Computed sequence changes in a three-helix minibinder against the flagellar protein FliL

The surface covered by this binder is a mixed one: a helical face rich in charged and polar side chains, beside an oily patch of methionines formed by strand and loop residues. It belongs to FliL from Anaerobiospirillum thomasii, a member of a family of membrane proteins associated with the bacterial flagellar motor. The binder is a 72-residue minibinder made of three helices. Every structure and every outcome described here was computed, not measured, so whether any of these designs binds in reality is unknown.

Target sequence: MFNKLALLCAIPFMTMTANVYAEEVPAADPNALENAMTEQVEVGYFDIKPDIVTNLAQSDSKERLHYVRLKANIMVMDSNDLPLLQEREALIKDTIISILGSKVFSDVNKPTSREEIRSECLQKISDMMYEKDGRNIVQDFLIINFLYQ
Starting binder sequence: SPEERELRRKLLKLVFVFSKAVQRKLEAAGVSPEVAGEIAHIVNRATLEIVRKNPDEETYEILKAITAALLQ

Predicted structure:
Amino acid sequence: MFNKLALLCAIPFMTMTANVYAEEVPAADPNALENAMTEQVEVGYFDIKPDIVTNLAQSDSKERLHYVRLKANIMVMDSNDLPLLQEREALIKDTIISILGSKVFSDVNKPTSREEIRSECLQKISDMMYEKDGRNIVQDFLIINFLYQ
Amino acid sequence: SPEERELRRKLLKLVFVFSKAVQRKLEAAGVSPEVAGEIAHIVNRATLEIVRKNPDEETYEILKAITAALLQ
């Protein structure tokens, strides 16, 4: 709804800007989109094993310790890139633990926390991988199970 | 459902194709490959969030139309 309006406005603006700079209007290829979509790309999933278990931050020194358990995987658009994630597995796990460990219980105990955590993990892991390779490797972060107590 | 799962797969692939099209269009317009790549990376992440929150046919058709225009 609101996000669809942003998509509607932002994306056409970028297209119009690029066309102004190009000065030449190339001949349309009516099959260009279909060809790009049918290009062979085998997706891959990197399972994060074992499940992440870590403490939440305390809001004060008298609060009892709270724990989270996260089961997740990472989607890459090209399964040939899975060895890159394997190579960086420790850094990926440390990133997730840092994100979770920065949350207090009230950050986690709300209806939006799962999606907020997913988005933050996706952003930081994707940025880290982009810095190393100069291209988009990580496409999604999928939370399978998320428990806290 | 099988239909919802297939739509989600198509959306994620379309976002990837879209981000590549944005990068290519920027480079053709004279933007440096480094800057075009950075913009495409940001666009890919932002668009992924939009489609995840709106995994419906309307979003797919909008993004499809924009991507087709970029590939012209």
């Amino acid at each position: 709804m609101f996000n669809k309006l942003a998509l509607l406005c932002a994306i056409p603006f970028m297209t119009m800007t690029a066309n102004v700079y190009a000065e030449e209007v190339p001949a349309a290829d009516p099959n260009a989109l279909e060809n790009a979509m049918t290009e062979q790309v085998e997706v891959g999933y990197f399972d994060i094993k074992p499940d992440i278990v870590t403490n939440l931050a305390q809001s004060d020194s008298k609060e009892r310790l709270h724990y989270v358990r996260l089961k997740a995987n990472i989607m890459v658009m090209d399964s040939n890139d899975l060895p890159l994630l394997q190579e960086r597995e420790a850094l990926i796990k440390d990133t997730i633990i840092s994100i979770l460990g920065s949350k207090v219980f009230s950050d986690v105990n709300k209806p939006t926390s799962r999606e907020e955590i997913r988005s933050e993990c996706l952003q930081k892991i994707s940025d880290m991988m982009y810095e190393k390779d100069g291209r988009n490797i990580v496409q999604d972060f999928l939370i399978i199970n998320f428990l806290y107590q | 459902s099988p239909e919802e799962r297939e739509l989600r797969r198509k959306l994620l692939k379309l976002v990837f194709v879209f981000s590549k099209a944005v990068q290519r269009k920027l480079e053709a317009a004279g933007v440096s490959p480094e800057v075009a790549g950075e913009i495409a990376h940001i666009v890919n992440r932002a668009t992924l969030e939009i489609v995840r929150k709106n995994p419906d046919e309307e979003t797919y058709e909008i993004l499809k139309a924009i991507t087709a225009a970029l590939l012209q």

In the starting model, the binder's first helix lay over the oily patch, with Leu12 against the target's Met75, Lys13 against Met37 and Met77, and Phe16 against Met77 and Gln139. The second helix faced the polar side. There His41 met Ser126, Asp127, Tyr130 and Asn136, Asn44 met Asn136 and Gln139, Arg45 paired with Asp127, and Arg52 paired with Glu115 and Asp140. The third helix rested mainly on Leu33 and on residues near the target's N-terminus. In each round, one or more swaps were made in the running best, and they were carried forward only if the prediction improved.

The first round tested R45Q, in the middle of the second helix. The swap was predicted to bind more tightly, and it became the running best. Arg45 had formed a salt bridge with the target's Asp127, whereas Gln45 hydrogen-bonded to Ser126. A neutral, polar side chain may simply suit this spot better than a full charge.

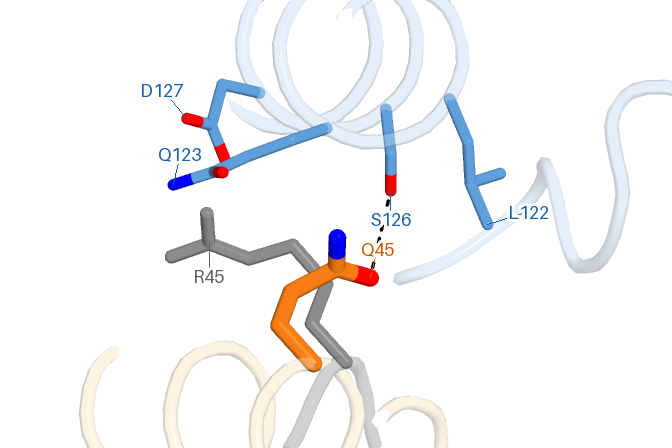
Close-up of R45Q, with the old side chain in gray, the new one in orange and the target's Leu122, Gln123, Ser126 and Asp127 in blue. These views use one predicted model apiece and draw its polar contacts as dashes; some don't hold up in repeat predictions, and the text doesn't count them.

The next round combined V15T/F16Y/N44H/K64V, spread over all three helices. Together they were predicted to destabilize the complex badly, so the running best stayed. Before the change, Phe16 sat on Met77 and Gln139, Asn44 contacted Asn136 and Gln139, Lys64 lay along Leu33, and Val15 only grazed Gln139. Afterwards the model gave no reliable placement for the binder, so the damage cannot be assigned to any one of the four.

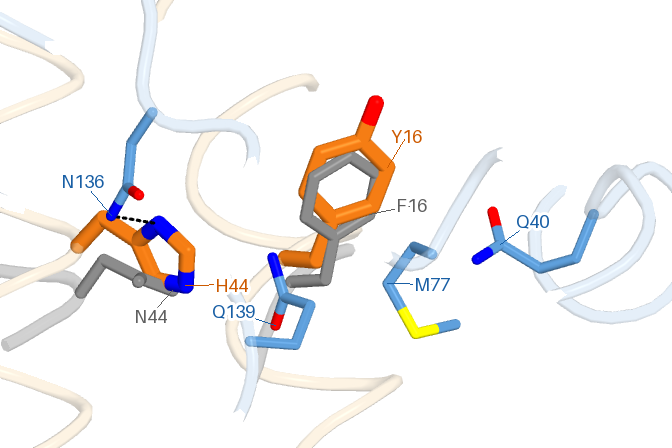
Close-up of F16Y and N44H beside the target's Gln40, Met77, Asn136 and Gln139.

K13W came next, on the first helix. This lone swap was expected to be a much weaker binder and was dropped. Lys13 had hydrogen-bonded to the backbone of the target's Met37 while its chain rested on Met37 and Met77. With Trp13 the predicted interface was no longer dependable, perhaps because a bulky, rigid ring could not replace a long, flexible, charged chain.

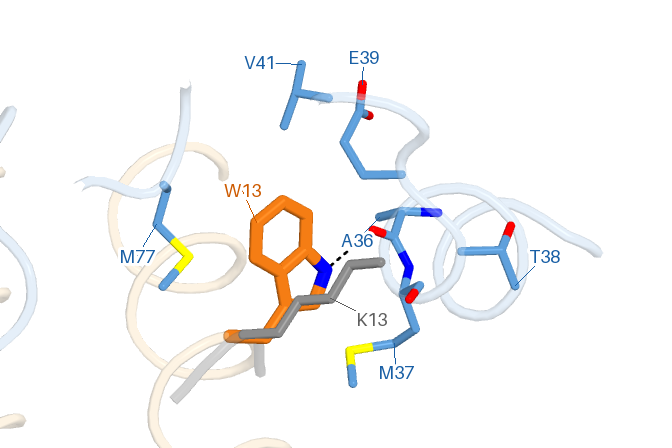
Close-up of K13W with the target's Ala36, Met37, Thr38, Glu39, Val41 and Met77.

Another round made R8Y, near the start of the first helix. Its predicted effect was negative, and the running best was kept. Arg8 had paired with the target's Asp140, despite lying close to the like-charged Arg118. Tyr8 still hydrogen-bonded to Asp140, but a neutral side chain cannot form a salt bridge, which probably cost more than was gained by removing the repulsion. The binder's Glu38 also lost its contact with Tyr130.

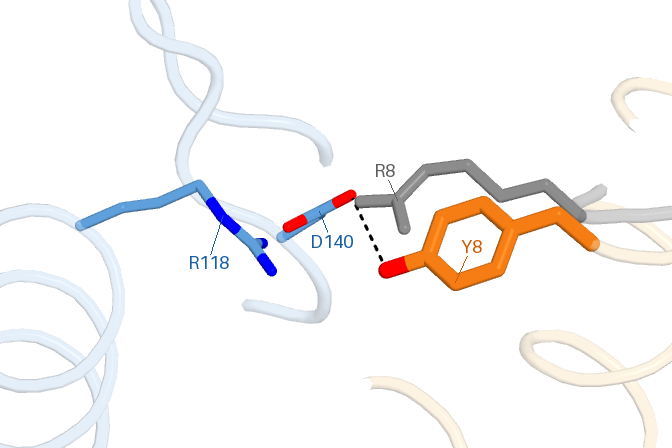
Close-up of R8Y with the target's Arg118 and Asp140.

On the second helix, H41R was then tried. It was computed to be strongly unfavorable and was not kept. His41 had touched Ser126, Tyr130 and Asn136 and hydrogen-bonded to Asp127 and Asn136. Arg41 made a salt bridge with Asp127 and still lay against Tyr130 and Asn136, but nearby the backbone hydrogen bond from Gly37 to Tyr130 and the packing of Asn44 against Asn136 were lost. Since other charge pairs were gained, the contacts do not fully explain so large a drop.

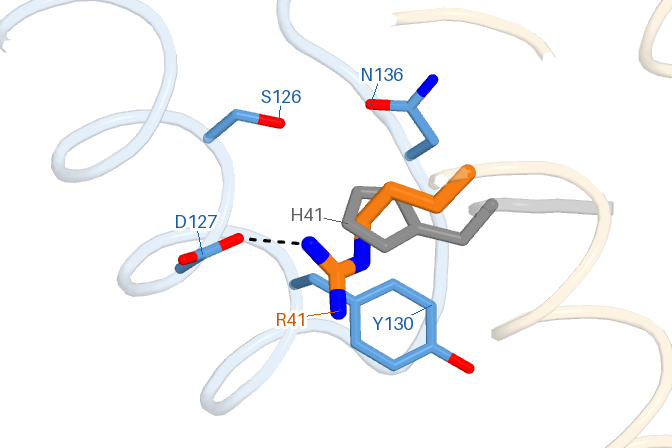
Close-up of H41R with the target's Ser126, Asp127, Tyr130 and Asn136.

Position 8 was revisited with R8F. This version was expected to be a weaker binder, so Arg8 remained. The salt bridge with Asp140 disappeared, and Phe8 only brushed that residue. An oily ring offers nothing to pair with an acidic side chain, which likely accounts for the loss.

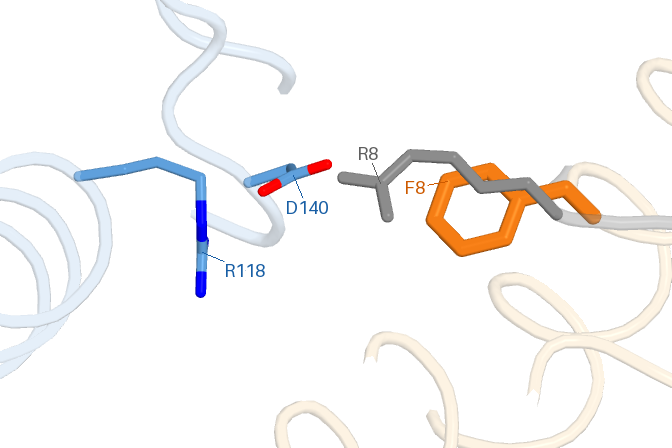
Close-up of R8F with the target's Arg118 and Asp140.

A four-part round followed, R8K/K13E/V15P/L48T. The combination was predicted to bind more weakly and was set aside. Lys8 held no steady contact where Arg8 had paired with Asp140. Glu13 kept some packing on Met77 but lost the hydrogen bond to the backbone of Met37. Pro15, like Val15, made only slight contact with Gln139, and Thr48 exchanged Leu48's packing on Gln139 for a hydrogen bond. Leu12 also lost its backbone hydrogen bond to Gln139. Proline commonly disturbs helices, but nothing here separates its effect from the others.

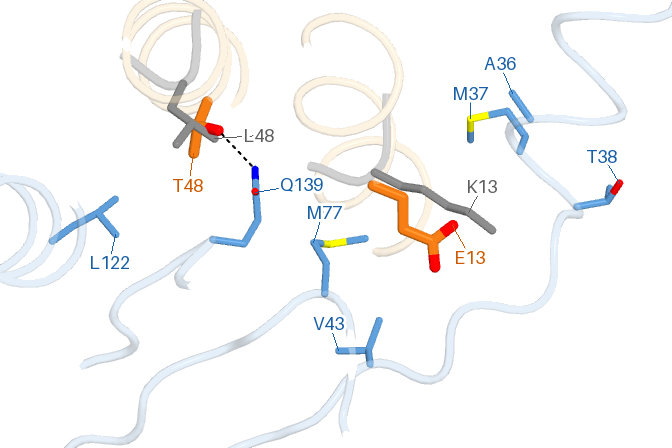
Close-up of K13E and L48T with the target's Ala36, Met37, Thr38, Val43, Met77, Leu122 and Gln139.

The swaps K25R/N44W/R52N/L70G were made together next. Their combined predicted effect was strongly negative, and the running best did not change. Asn44 had contacted Asn136 and Gln139, Arg52 had paired with Glu115, Leu70 had touched Thr15 lightly, and Lys25 had held no lasting contact. None of the replacements was placed reliably. The round therefore warns against the set without identifying the culprit.

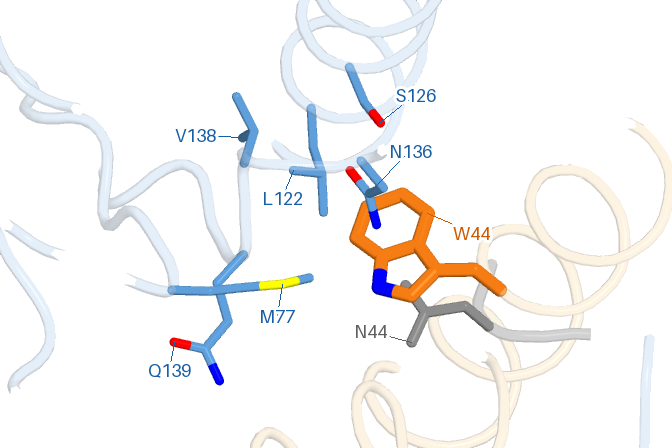
Close-up of N44W with the target's Met77, Leu122, Ser126, Asn136, Val138 and Gln139.

R8K/F16W/H41S/N44S formed another group. As a set they were predicted to destabilize the complex, and they were discarded. The binder moved to a different part of the target: Trp16 lay among Phe46, Leu82, Pro83 and Gln86, Lys8 paired with Glu87, Ser41 hydrogen-bonded to Glu89, and Ser44 to Gln86. The former contacts of Arg8, Phe16, His41 and Asn44 were gone. Because the whole pose shifted, this result says little about any single swap.

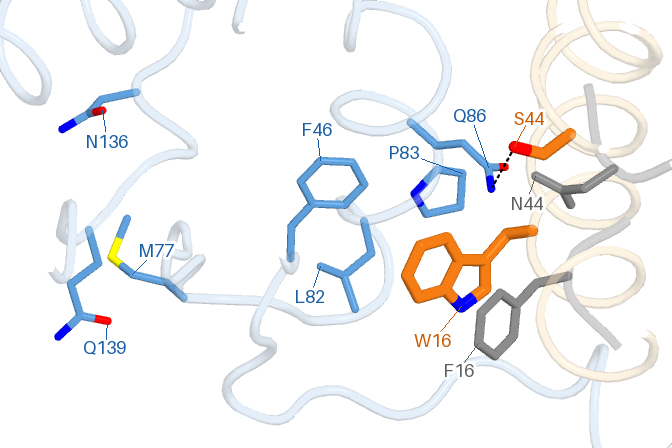
Close-up of F16W and N44S with the target's Phe46, Met77, Leu82, Pro83, Gln86, Asn136 and Gln139.

With V43I/N44A/L48Q/L70Y, the changes fell on the second and third helices. The set was computed to be highly unfavorable, leaving the running best in place. Asn44 had supplied packing on Asn136 and a hydrogen bond to Gln139, Leu48 had rested on Gln139, and Val43 and Leu70 had contributed little direct contact. The new model was too uncertain to show which replacement did the harm.

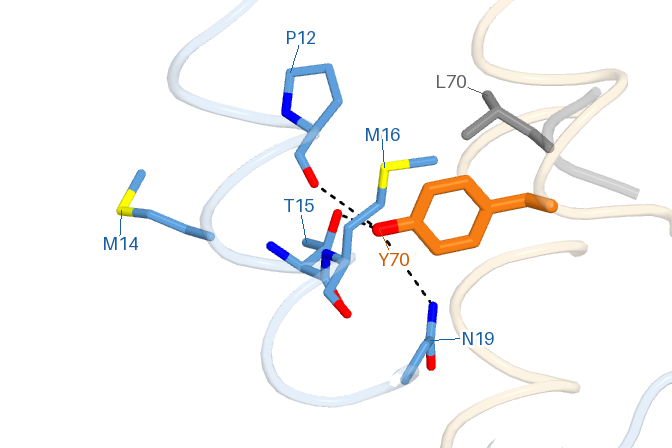
Close-up of L70Y with the target's Pro12, Met14, Thr15, Met16 and Asn19.

K25R was then tested alone, at the far end of the first helix. Its predicted effect was close to nil, and it was not carried forward. Lys25 had no steady partner, and Arg25 only skimmed Thr15, Met16, Asn19 and Val25. Exchanging one positive charge for another at such a loosely engaged position would be expected to matter little.

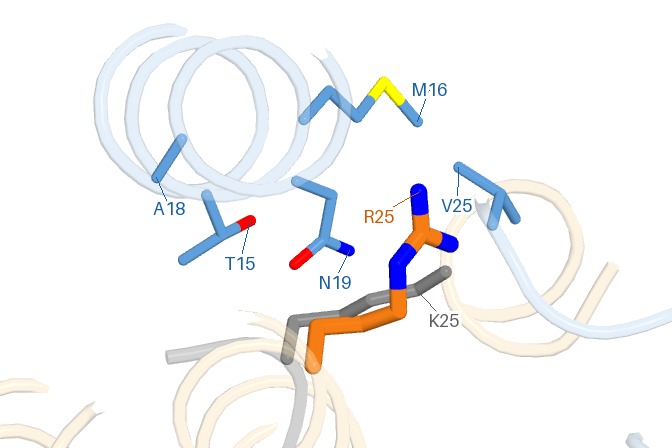
Close-up of K25R with the target's Thr15, Met16, Ala18, Asn19 and Val25.

F16W was also tried by itself. Here the swap was predicted to stabilize the complex, and it joined the running best. Phe16 had lain on Met77 and Gln139; Trp16 kept both and added Val41. The larger aromatic surface probably filled this oily patch more fully.

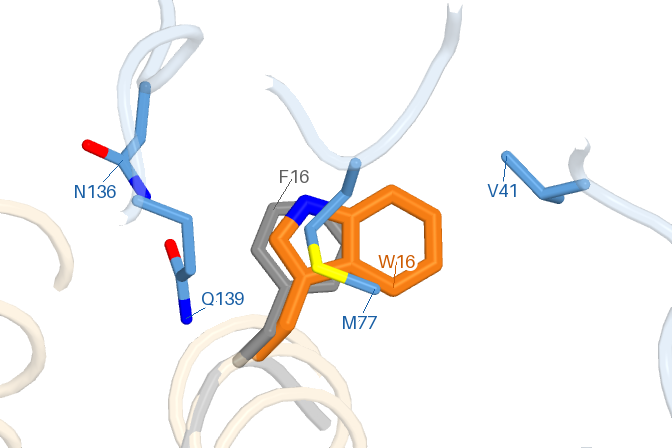
Close-up of F16W with the target's Val41, Met77, Asn136 and Gln139.

Farther along the same helix, K20N was examined. It was expected to be a far weaker binder and was rejected. Lys20 had made only slight contact with the target's Glu39, and Asn20 made none that lasted. Losing a positive charge near an acidic residue may contribute, but so faint a contact does not explain the size of the fall.

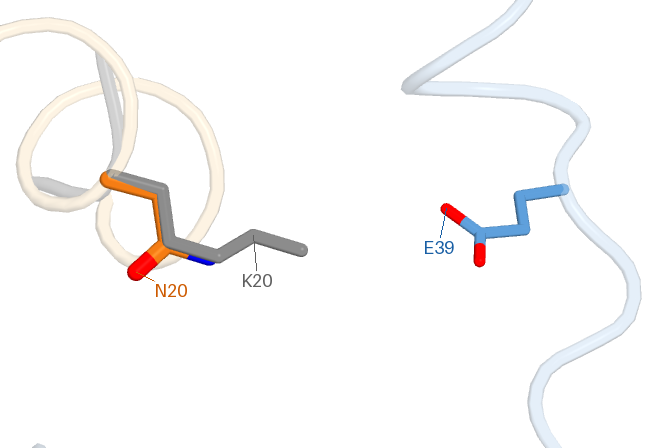
Close-up of K20N with the target's Glu39.

The third helix was probed with I66V. The prediction was essentially unchanged, and Ile66 was retained. Ile66 had rested on Cys9 and Pro12, while the smaller Val66 just reached Pro12. The lost contact evidently counted for little in the model.

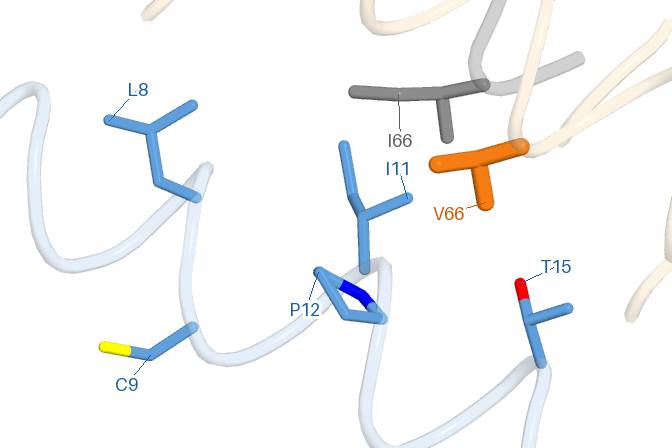
Close-up of I66V with the target's Leu8, Cys9, Ile11, Pro12 and Thr15.

I66T placed a more polar side chain at the same position. Again there was no clear predicted gain or loss, and the running best stood. Thr66 stayed against Pro12 but lost Cys9, and Trp16 gave up its contact with Val41. This edge of the interface appears tolerant of modest changes in size and polarity.

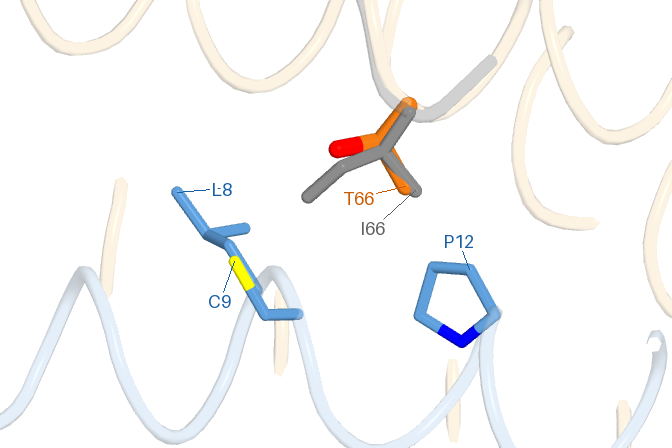
Close-up of I66T with the target's Leu8, Cys9 and Pro12.

At the start of the second helix, E38T was the next swap. It was computed to be unfavorable and was dropped. The binder's backbone hydrogen bond to Tyr130 survived, and Thr38 added another hydrogen bond to that tyrosine, but the packing that Glu38 had made against it was lost. The shorter side chain probably covered the ring less well.

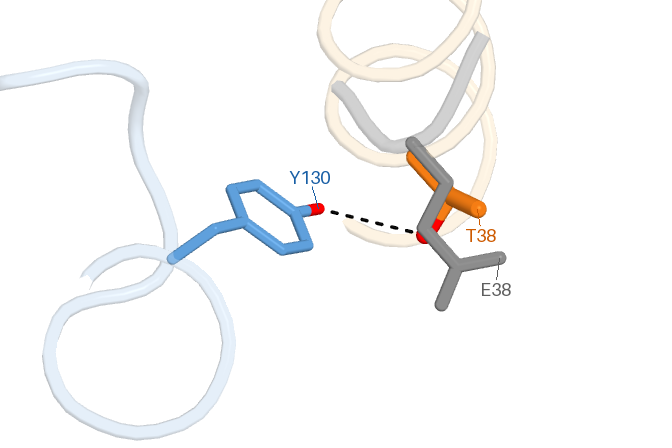
Close-up of E38T with the target's Tyr130.

The same position was then changed by E38R. This swap was expected to be a stronger binder and entered the running best. Arg38 kept both the backbone hydrogen bond and the packing on Tyr130, and it gained a salt bridge with Glu131. Replacing a negative charge with a positive one beside an acidic residue is a likely reason, and the gain came even though Trp16 lost its contact with Val41.

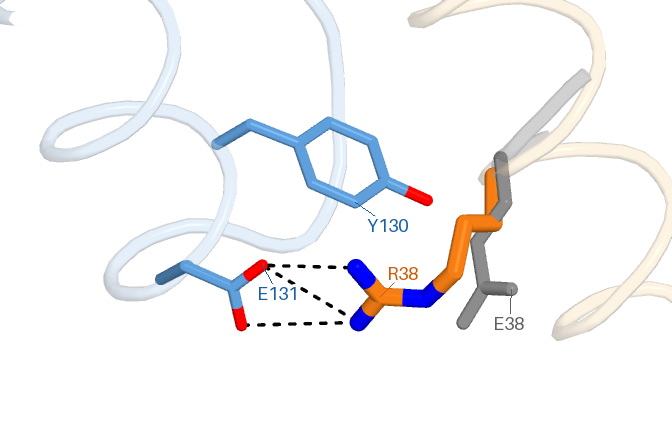
Close-up of E38R with the target's Tyr130 and Glu131.

Q45R restored the starting residue at position 45. The reversal was predicted to bind more weakly, so Gln45 stayed. Its hydrogen bond to Ser126 was lost, and Arg45 lay against Gln123 instead. That agrees with the first round: a polar, uncharged side chain seems to fit here better than arginine.

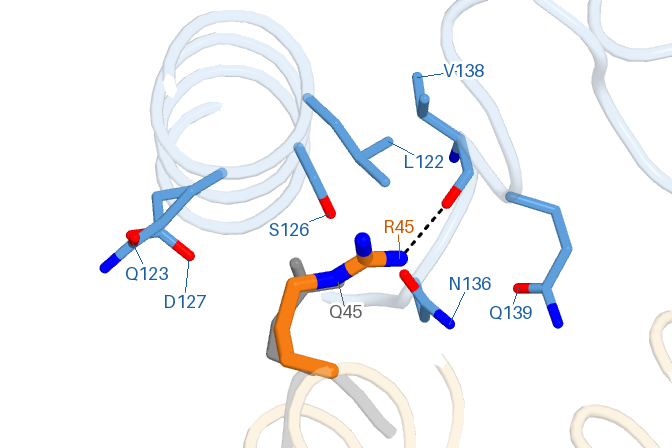
Close-up of Q45R with the target's Leu122, Gln123, Ser126, Asp127, Asn136, Val138 and Gln139.

The last round joined R9M/L14M/R52G/Q72E. Together they were predicted to stabilize the complex, and all four were carried forward. Met9 lay on Val43 and Met75, where Arg9 had held no steady contact. Met14 lost most of Leu14's packing on Met37, Gly52 gave up Arg52's salt bridge with Asp140 along with its closeness to the like-charged Arg118, and Glu72 no longer touched Ala28. The pose shifted, and Gln45 gained packing and a backbone hydrogen bond to Gln123. Met9's new oily contact is a plausible source of the gain, but no round isolated it.

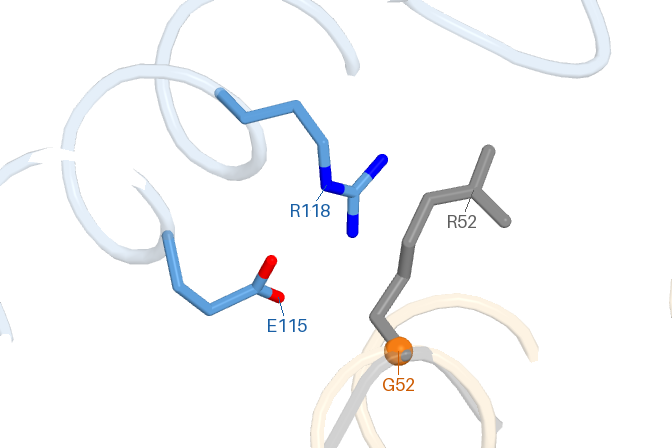
Close-up of R52G, with the old binder laid onto the new pose, beside the target's Glu115 and Arg118.

The design from that last round was the overall best, and it was predicted to bind far more tightly than the starting one. It carried R9M, L14M, F16W, E38R, R45Q, R52G and Q72E.

Final binder sequence: SPEERELRMKLLKMVWVFSKAVQRKLEAAGVSPEVAGRIAHIVNQATLEIVGKNPDEETYEILKAITAALLE

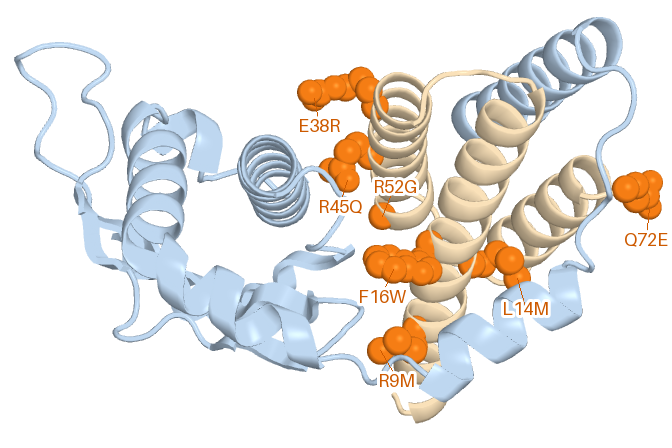
The whole final complex, with the target in pale blue, the binder in pale orange and the side chains that differ from the start as orange spheres.

For this target, the predictions favor a first helix that covers the methionine patch while keeping its positive charges. At position 16 they favor a broad aromatic side chain: tryptophan alone improved on phenylalanine against Met77 and Gln139. Arg8 should stay to pair with Asp140, since neither tyrosine nor phenylalanine replaced it well. Lys13 is best kept over tryptophan, and Lys20 over asparagine, although the contacts do not explain why Lys20 matters so much. Met9 looks promising against Val43 and Met75, but it was tested only in company.

On the second helix, the predictions favor a long, positively charged side chain at position 38, able to cover Tyr130 and reach Glu131. They favor neutral, polar glutamine at position 45, near Gln123 and Ser126, and histidine rather than arginine at position 41. Asn44 and Leu48 are prudent to keep, because every group that altered them fared worse, though neither was tested alone. The value of glycine at position 52, methionine at 14 and glutamate at 72 remains unresolved. Positions 25 and 66 tolerated conservative changes and offer little leverage. What the predictions advise against is giving up the charge at position 8, putting a bulky ring at position 13, and assuming that an added salt bridge always helps: arginine at positions 41 and 45 could pair with Asp127, yet was predicted to be worse than the residue it was compared with.